Nanobody variants against a Vibrio HMA domain-containing protein

The target is an HMA domain-containing protein from Vibrio: MNLCSCTIVLKNNHTMTFDNVEQTLGIIDEHGVNNIDNITIATSDGKNTLSYNNLSIEESIESLMSL

The starting nanobody, numbered sequentially along its chain: QVQLQESGGGLVQPGGSLRLSCAASGFTVSDSFTYWVRQAPEKGLEWVSTISRKEGPTYYKDSVKGRFTVSRDNAKNTLYLQMNSLKPEDAAQYYCAKLGFYHDSSGNLILGKRYRGQGTQVTVSS

Predicted structure:
Amino acid sequence: MNLCSCTIVLKNNHTMTFDNVEQTLGIIDEHGVNNIDNITIATSDGKNTLSYNNLSIEESIESLMSL
Amino acid sequence: QVQLQESGGGLVQPGGSLRLSCAASGFTVSDSFTYWVRQAPEKGLEWVSTISRKEGPTYYKDSVKGRFTVSRDNAKNTLYLQMNSLKPEDAAQYYCAKLGFYHDSSGNLILGKRYRGQGTQVTVSS
């Protein structure tokens, strides 16, 4: 499984999208639970893309660290 | 030079407790995204806990929440993982790690390096 994209929606309605695990983790650390509204992660195994919507911060970290 | 040194592992019975330490040099732990991962035999690395830089929050893998507590001592530049109510499934080599980030002259977040220590073994036997 590889990261296709991670979309972070901040509480001020700014949206950011990244295709890199470490960069995404850096943004999560910078903004934290107080500034992040929701996170969506899309992954691929080379054939299919799976999207995981509305992840909590902890779910997002666990998912990203598993990639 | 960035270095991370884990210690405090050992053999403990189920239900027991251990406190892991991660002595850091070459960087300030309170300015870094630092975390604990673990690896059981024939398994991949599994994220355990993260402590945010500065005054940010802590985060935990669901299976350890309520049992593990991550913390740091800024005066000693040391990261800790307090592990309580240990279970056989917690047995693993535990590593502390950091991500390095910097901002460019325009303020953009630029990915740095990942750093990890040598690890310390936690064994839980019935």

All structures and binding effects here come from computation, not experiment.

Q: What does Phe33Lys in CDR1 do to the starting design?

A: Predicted affinity is lower. Phe33 rests against target Asp29, and although lysine could complement that acid, the variant cannot be placed reliably. The start remains the template, the best design so far, on which each round builds.

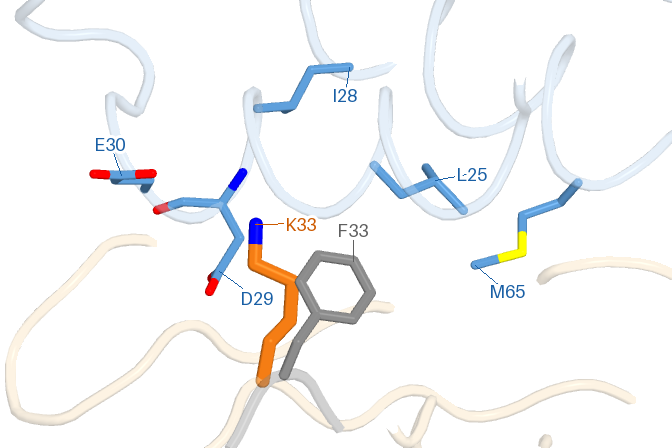
Phe33Lys laid onto the earlier pose, with the old side chain gray, the new one orange, and target residues including Leu25, Asp29 and Met65 blue. In every panel, a dashed line is a polar contact in that particular model; the text counts only contacts that most of the models share.

Q: How does Leu111Ile in CDR3 fare?

A: It underperforms in silico. Leucine lies against target Glu22. Isoleucine branches nearer the backbone and may fit less easily, though its pose is uncertain.

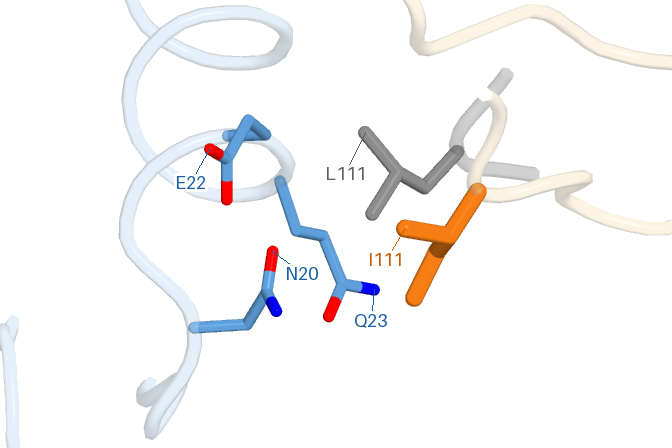
Leu111Ile laid onto the earlier pose, near target Glu22 and Gln23.

Q: What about Ser52Met in CDR2?

A: It is predicted to bind far more tightly and becomes the template. Serine only grazes target Asp29, whereas methionine lies against both Ile28 and Asp29, probably covering nonpolar surface that serine cannot reach. Binder Phe33 also gains target Leu25, and binder His103 hydrogen-bonds to target Glu30.

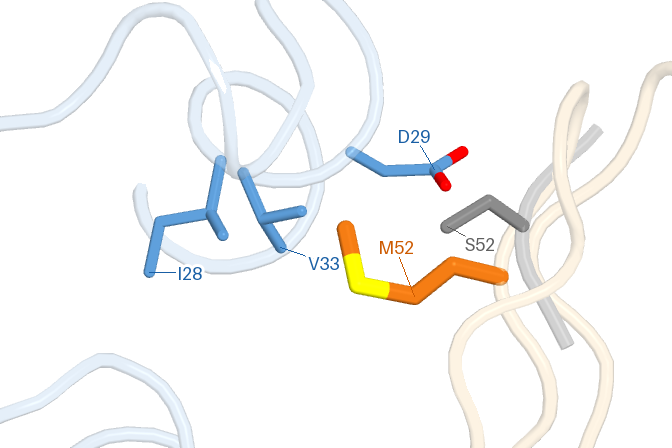
Ser52Met with target Ile28, Asp29 and Val33.

Q: What follows from Phe33His?

A: Predicted affinity is far lower. The template's phenylalanine contacts target Leu25, Asp29 and Met65. A smaller, more polar ring likely suits this partly hydrophobic patch poorly, but no dependable pose emerges.

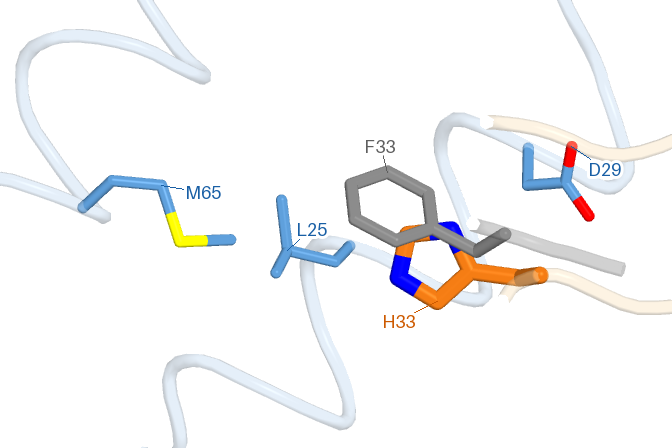
Phe33His with target Leu25, Asp29 and Met65.

Q: How does Thr50Lys/Arg53Leu in CDR2 compare?

A: It underperforms heavily in silico. Leu53 still contacts target Asp29 but loses arginine's salt bridge. Lys50 forms its own bridge to that acid, yet lies against target Met65, which threonine only brushed. Charge beside nonpolar surface may be costly, though either swap could be responsible.

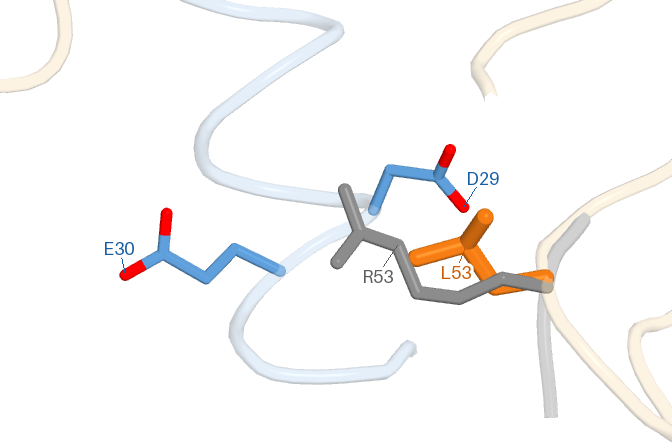
Arg53Leu with target Asp29 and Glu30.

Q: What happens with Met52Glu?

A: The variant is predicted to bind far more weakly. Close contact with target Ile28 and Asp29 fades, and binder Arg53 loses its backbone hydrogen bond to the latter. A carboxylate is plausibly unwelcome between a hydrophobic side chain and another acid.

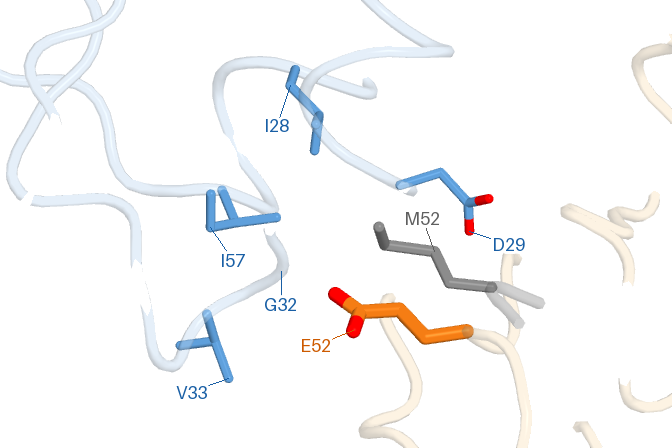
Met52Glu with target Ile28, Asp29, Val33 and Ile57.

Q: And Phe33Tyr?

A: Predicted affinity is lower. Tyrosine keeps target Leu25 but gives up Asp29 and Met65, suggesting that even an added hydroxyl disturbs the ring's fit.

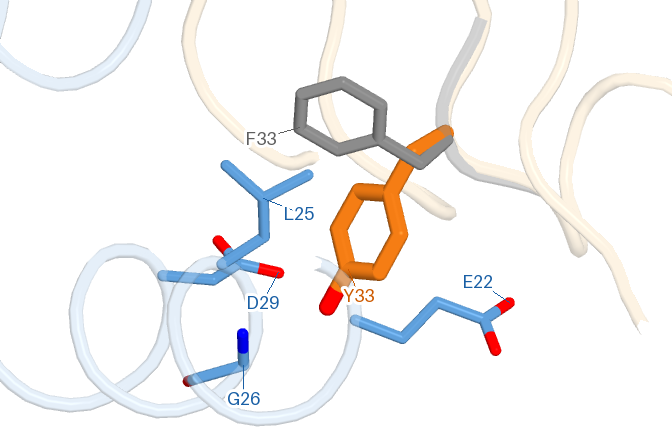
Phe33Tyr near target Leu25 and Asp29, with the old binder laid onto the new pose.

Q: What does Phe101Glu in CDR3 do?

A: Predicted affinity is about the same, so the template stays. The ring's contacts with target Glu22 and Gly26 disappear, and the new acid sits near target Asp29. These changes look unfavorable and do not readily explain the tie.

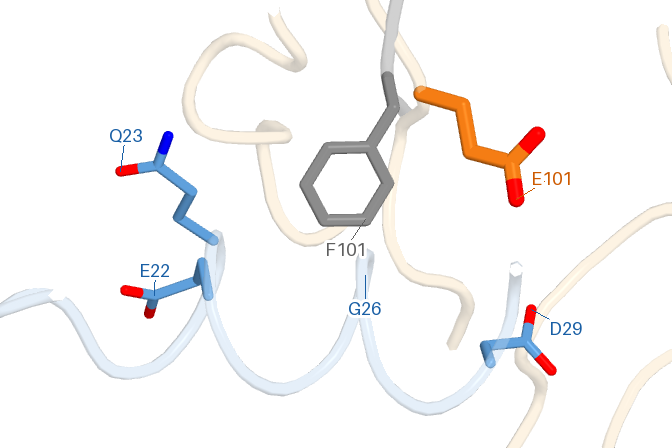
Phe101Glu with target Glu22, Gly26 and Asp29.

Q: How does Pro57Trp/Phe101Arg fare?

A: The pair underperforms in silico. In CDR2, tryptophan contacts target Val33 as proline did. Arg101 trades target Glu22 and Gly26 for a salt bridge to Glu30, while binder Phe33 loses target Leu25. Lost packing may outweigh the charge pairing, but neither swap is tested alone.

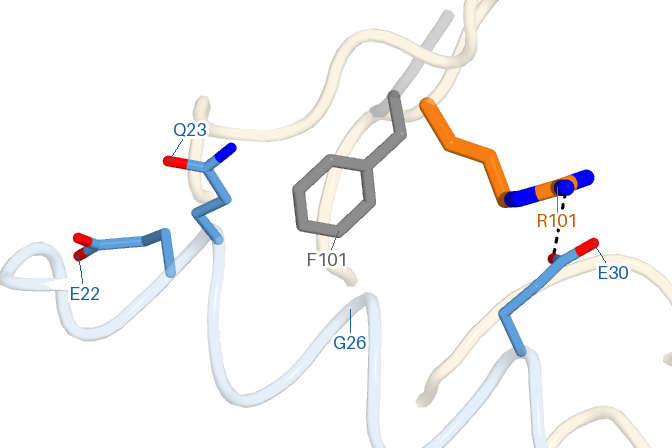
Phe101Arg with target Glu22, Gly26 and Glu30.

Q: What comes of Met52Asn/Leu99Arg?

A: Predicted affinity is far lower, and the pose is unresolved. In the template, Met52 meets target Ile28 and Asp29, and Leu99 in CDR3 meets target Leu25. Both swaps put polar groups where nonpolar ones made contact, so either could do the damage.

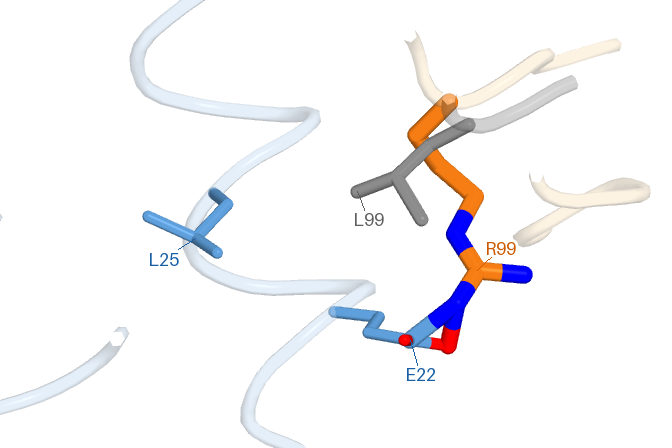
Leu99Arg with target Glu22 and Leu25.

Q: What about Met52Ile/Phe101Lys?

A: This variant is predicted to bind more weakly. The shorter isoleucine only skims target Ile28, Asp29 and Ile61, while Lys101 forms salt bridges to target Asp29 and Glu30. Reach at binder position 52 may matter more than those bridges, though the paired swaps and a shifted pose cloud the cause.

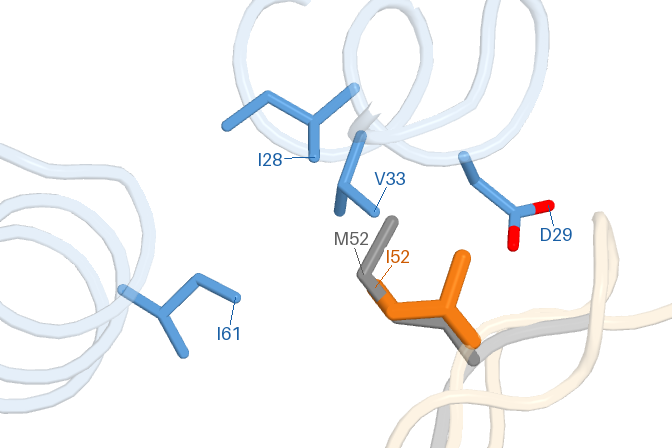
Met52Ile with target Ile28, Asp29, Val33 and Ile61.

Q: How does Met52Phe/Arg53Ser compare?

A: It outperforms the template in silico, and both swaps carry forward. Phe52 keeps target Ile28 and Asp29 and adds Val33 and Ile61. Ser53 retains the backbone hydrogen bond to target Asp29 and replaces the salt bridge with a hydrogen bond. The broad ring plausibly fills the hydrophobic patch better, but the credit belongs to the pair.

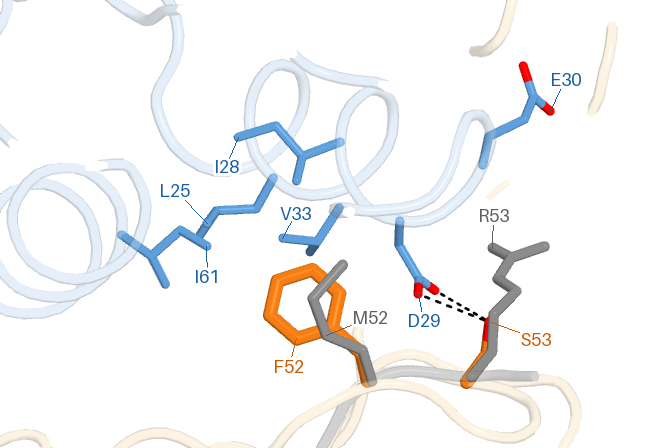
Met52Phe/Arg53Ser with target Ile28, Asp29, Val33 and Ile61.

Q: What happens with Leu111Gly?

A: Predicted affinity is higher, making this the template. Glycine gives up leucine's contact with target Glu22 and only brushes Gln23. Elsewhere, binder Trp47 regains target Ile61, and binder Tyr59 picks up target Val33 and Ile57. Removing the side chain may let the nanobody settle more closely there.

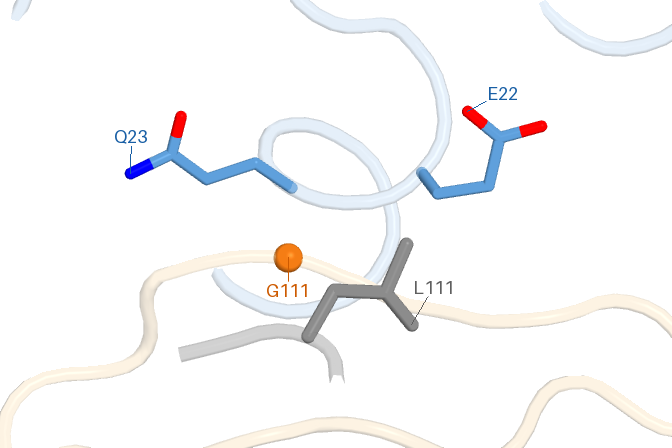
Leu111Gly with target Glu22 and Gln23.

Q: What does Ser53Arg/Ile110Arg do?

A: It is predicted to bind more weakly. Arg53 restores the salt bridge to target Asp29, and CDR3 position 110 scarcely reaches target Gln23 before or after. The contacts leave the decline unexplained.

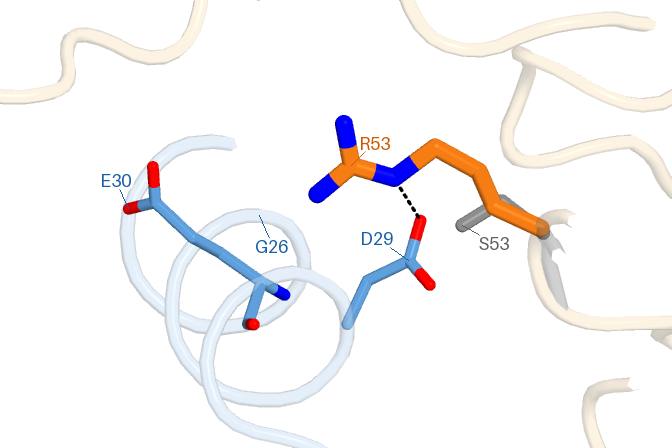
Ser53Arg with target Gly26, Asp29 and Glu30.

Q: And Arg114Thr in CDR3?

A: Predicted affinity is lower. Arginine lies against target Glu22 and forms a salt bridge with it, whereas short, neutral threonine hardly reaches it. That loss is a likely cause, perhaps compounded by binder Asp62 approaching the like-charged target Glu62.

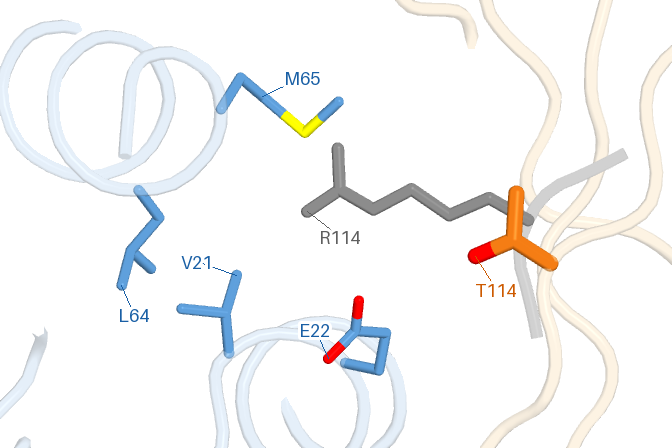
Arg114Thr with target Val21, Glu22, Leu64 and Met65.

Q: How does Phe101Leu/Ile110Asn fare?

A: It underperforms in silico. Leu101 contacts target Glu22 where phenylalanine covered Leu25 and Gly26, and binder Asn110 loses isoleucine's faint touch on target Gln23. Binder Leu109 also stops resting against that glutamine. The effects of the two swaps cannot be separated.

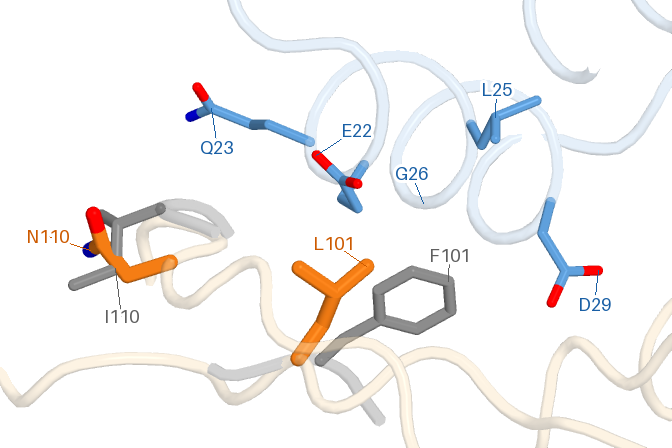
Phe101Leu/Ile110Asn with target Glu22, Gln23, Leu25 and Gly26.

The best design overall carries Ser52Phe/Arg53Ser/Leu111Gly. It is predicted to bind far more tightly than the start, with a confidently modelled interface.

Its sequence: QVQLQESGGGLVQPGGSLRLSCAASGFTVSDSFTYWVRQAPEKGLEWVSTIFSKEGPTYYKDSVKGRFTVSRDNAKNTLYLQMNSLKPEDAAQYYCAKLGFYHDSSGNLIGGKRYRGQGTQVTVSS

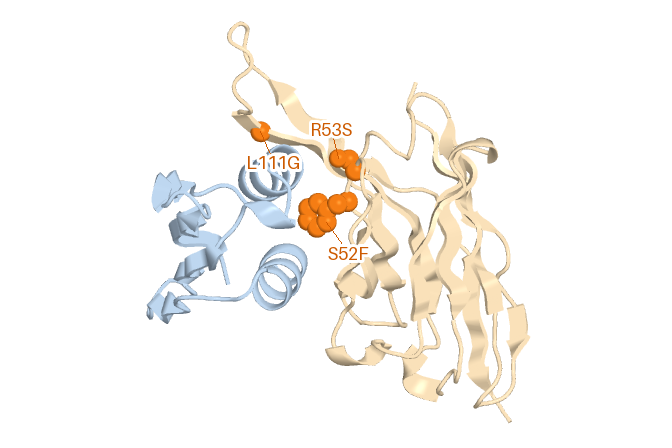
The whole final complex, with the target pale blue, the binder pale orange, and side chains that differ from the start as orange spheres.

The predictions favor a binder that covers the nonpolar surface of the target's helices, formed by Leu25, Ile28, Val33, Ile57, Ile61 and Met65. On the binder, position 52 wants a large hydrophobic side chain: methionine or, better still when paired with Ser53, phenylalanine. Position 33 prefers phenylalanine to lysine, histidine or tyrosine. Binder Tyr35, Trp47, Pro57, Tyr59 and Leu99 extend this cover, though none is varied alone. Binder Phe101 also joins in, but its tolerance of glutamate in an earlier template suggests a lesser role.

Around this core, the favored design meets the target's acids with binder Arg114 at target Glu22, binder Ser53 at target Asp29, and binder His103 at target Glu30. Only Arg114 is tested alone, and its long, positive side chain is preferred to threonine. At binder position 111, glycine is favored over leucine, and isoleucine fares poorly.

The predictions argue against polar or charged side chains at binder positions 33 and 52, and against adding positive charge simply because the site is acidic: every variant that introduces lysine or arginine underperforms in silico, even when it gains a salt bridge.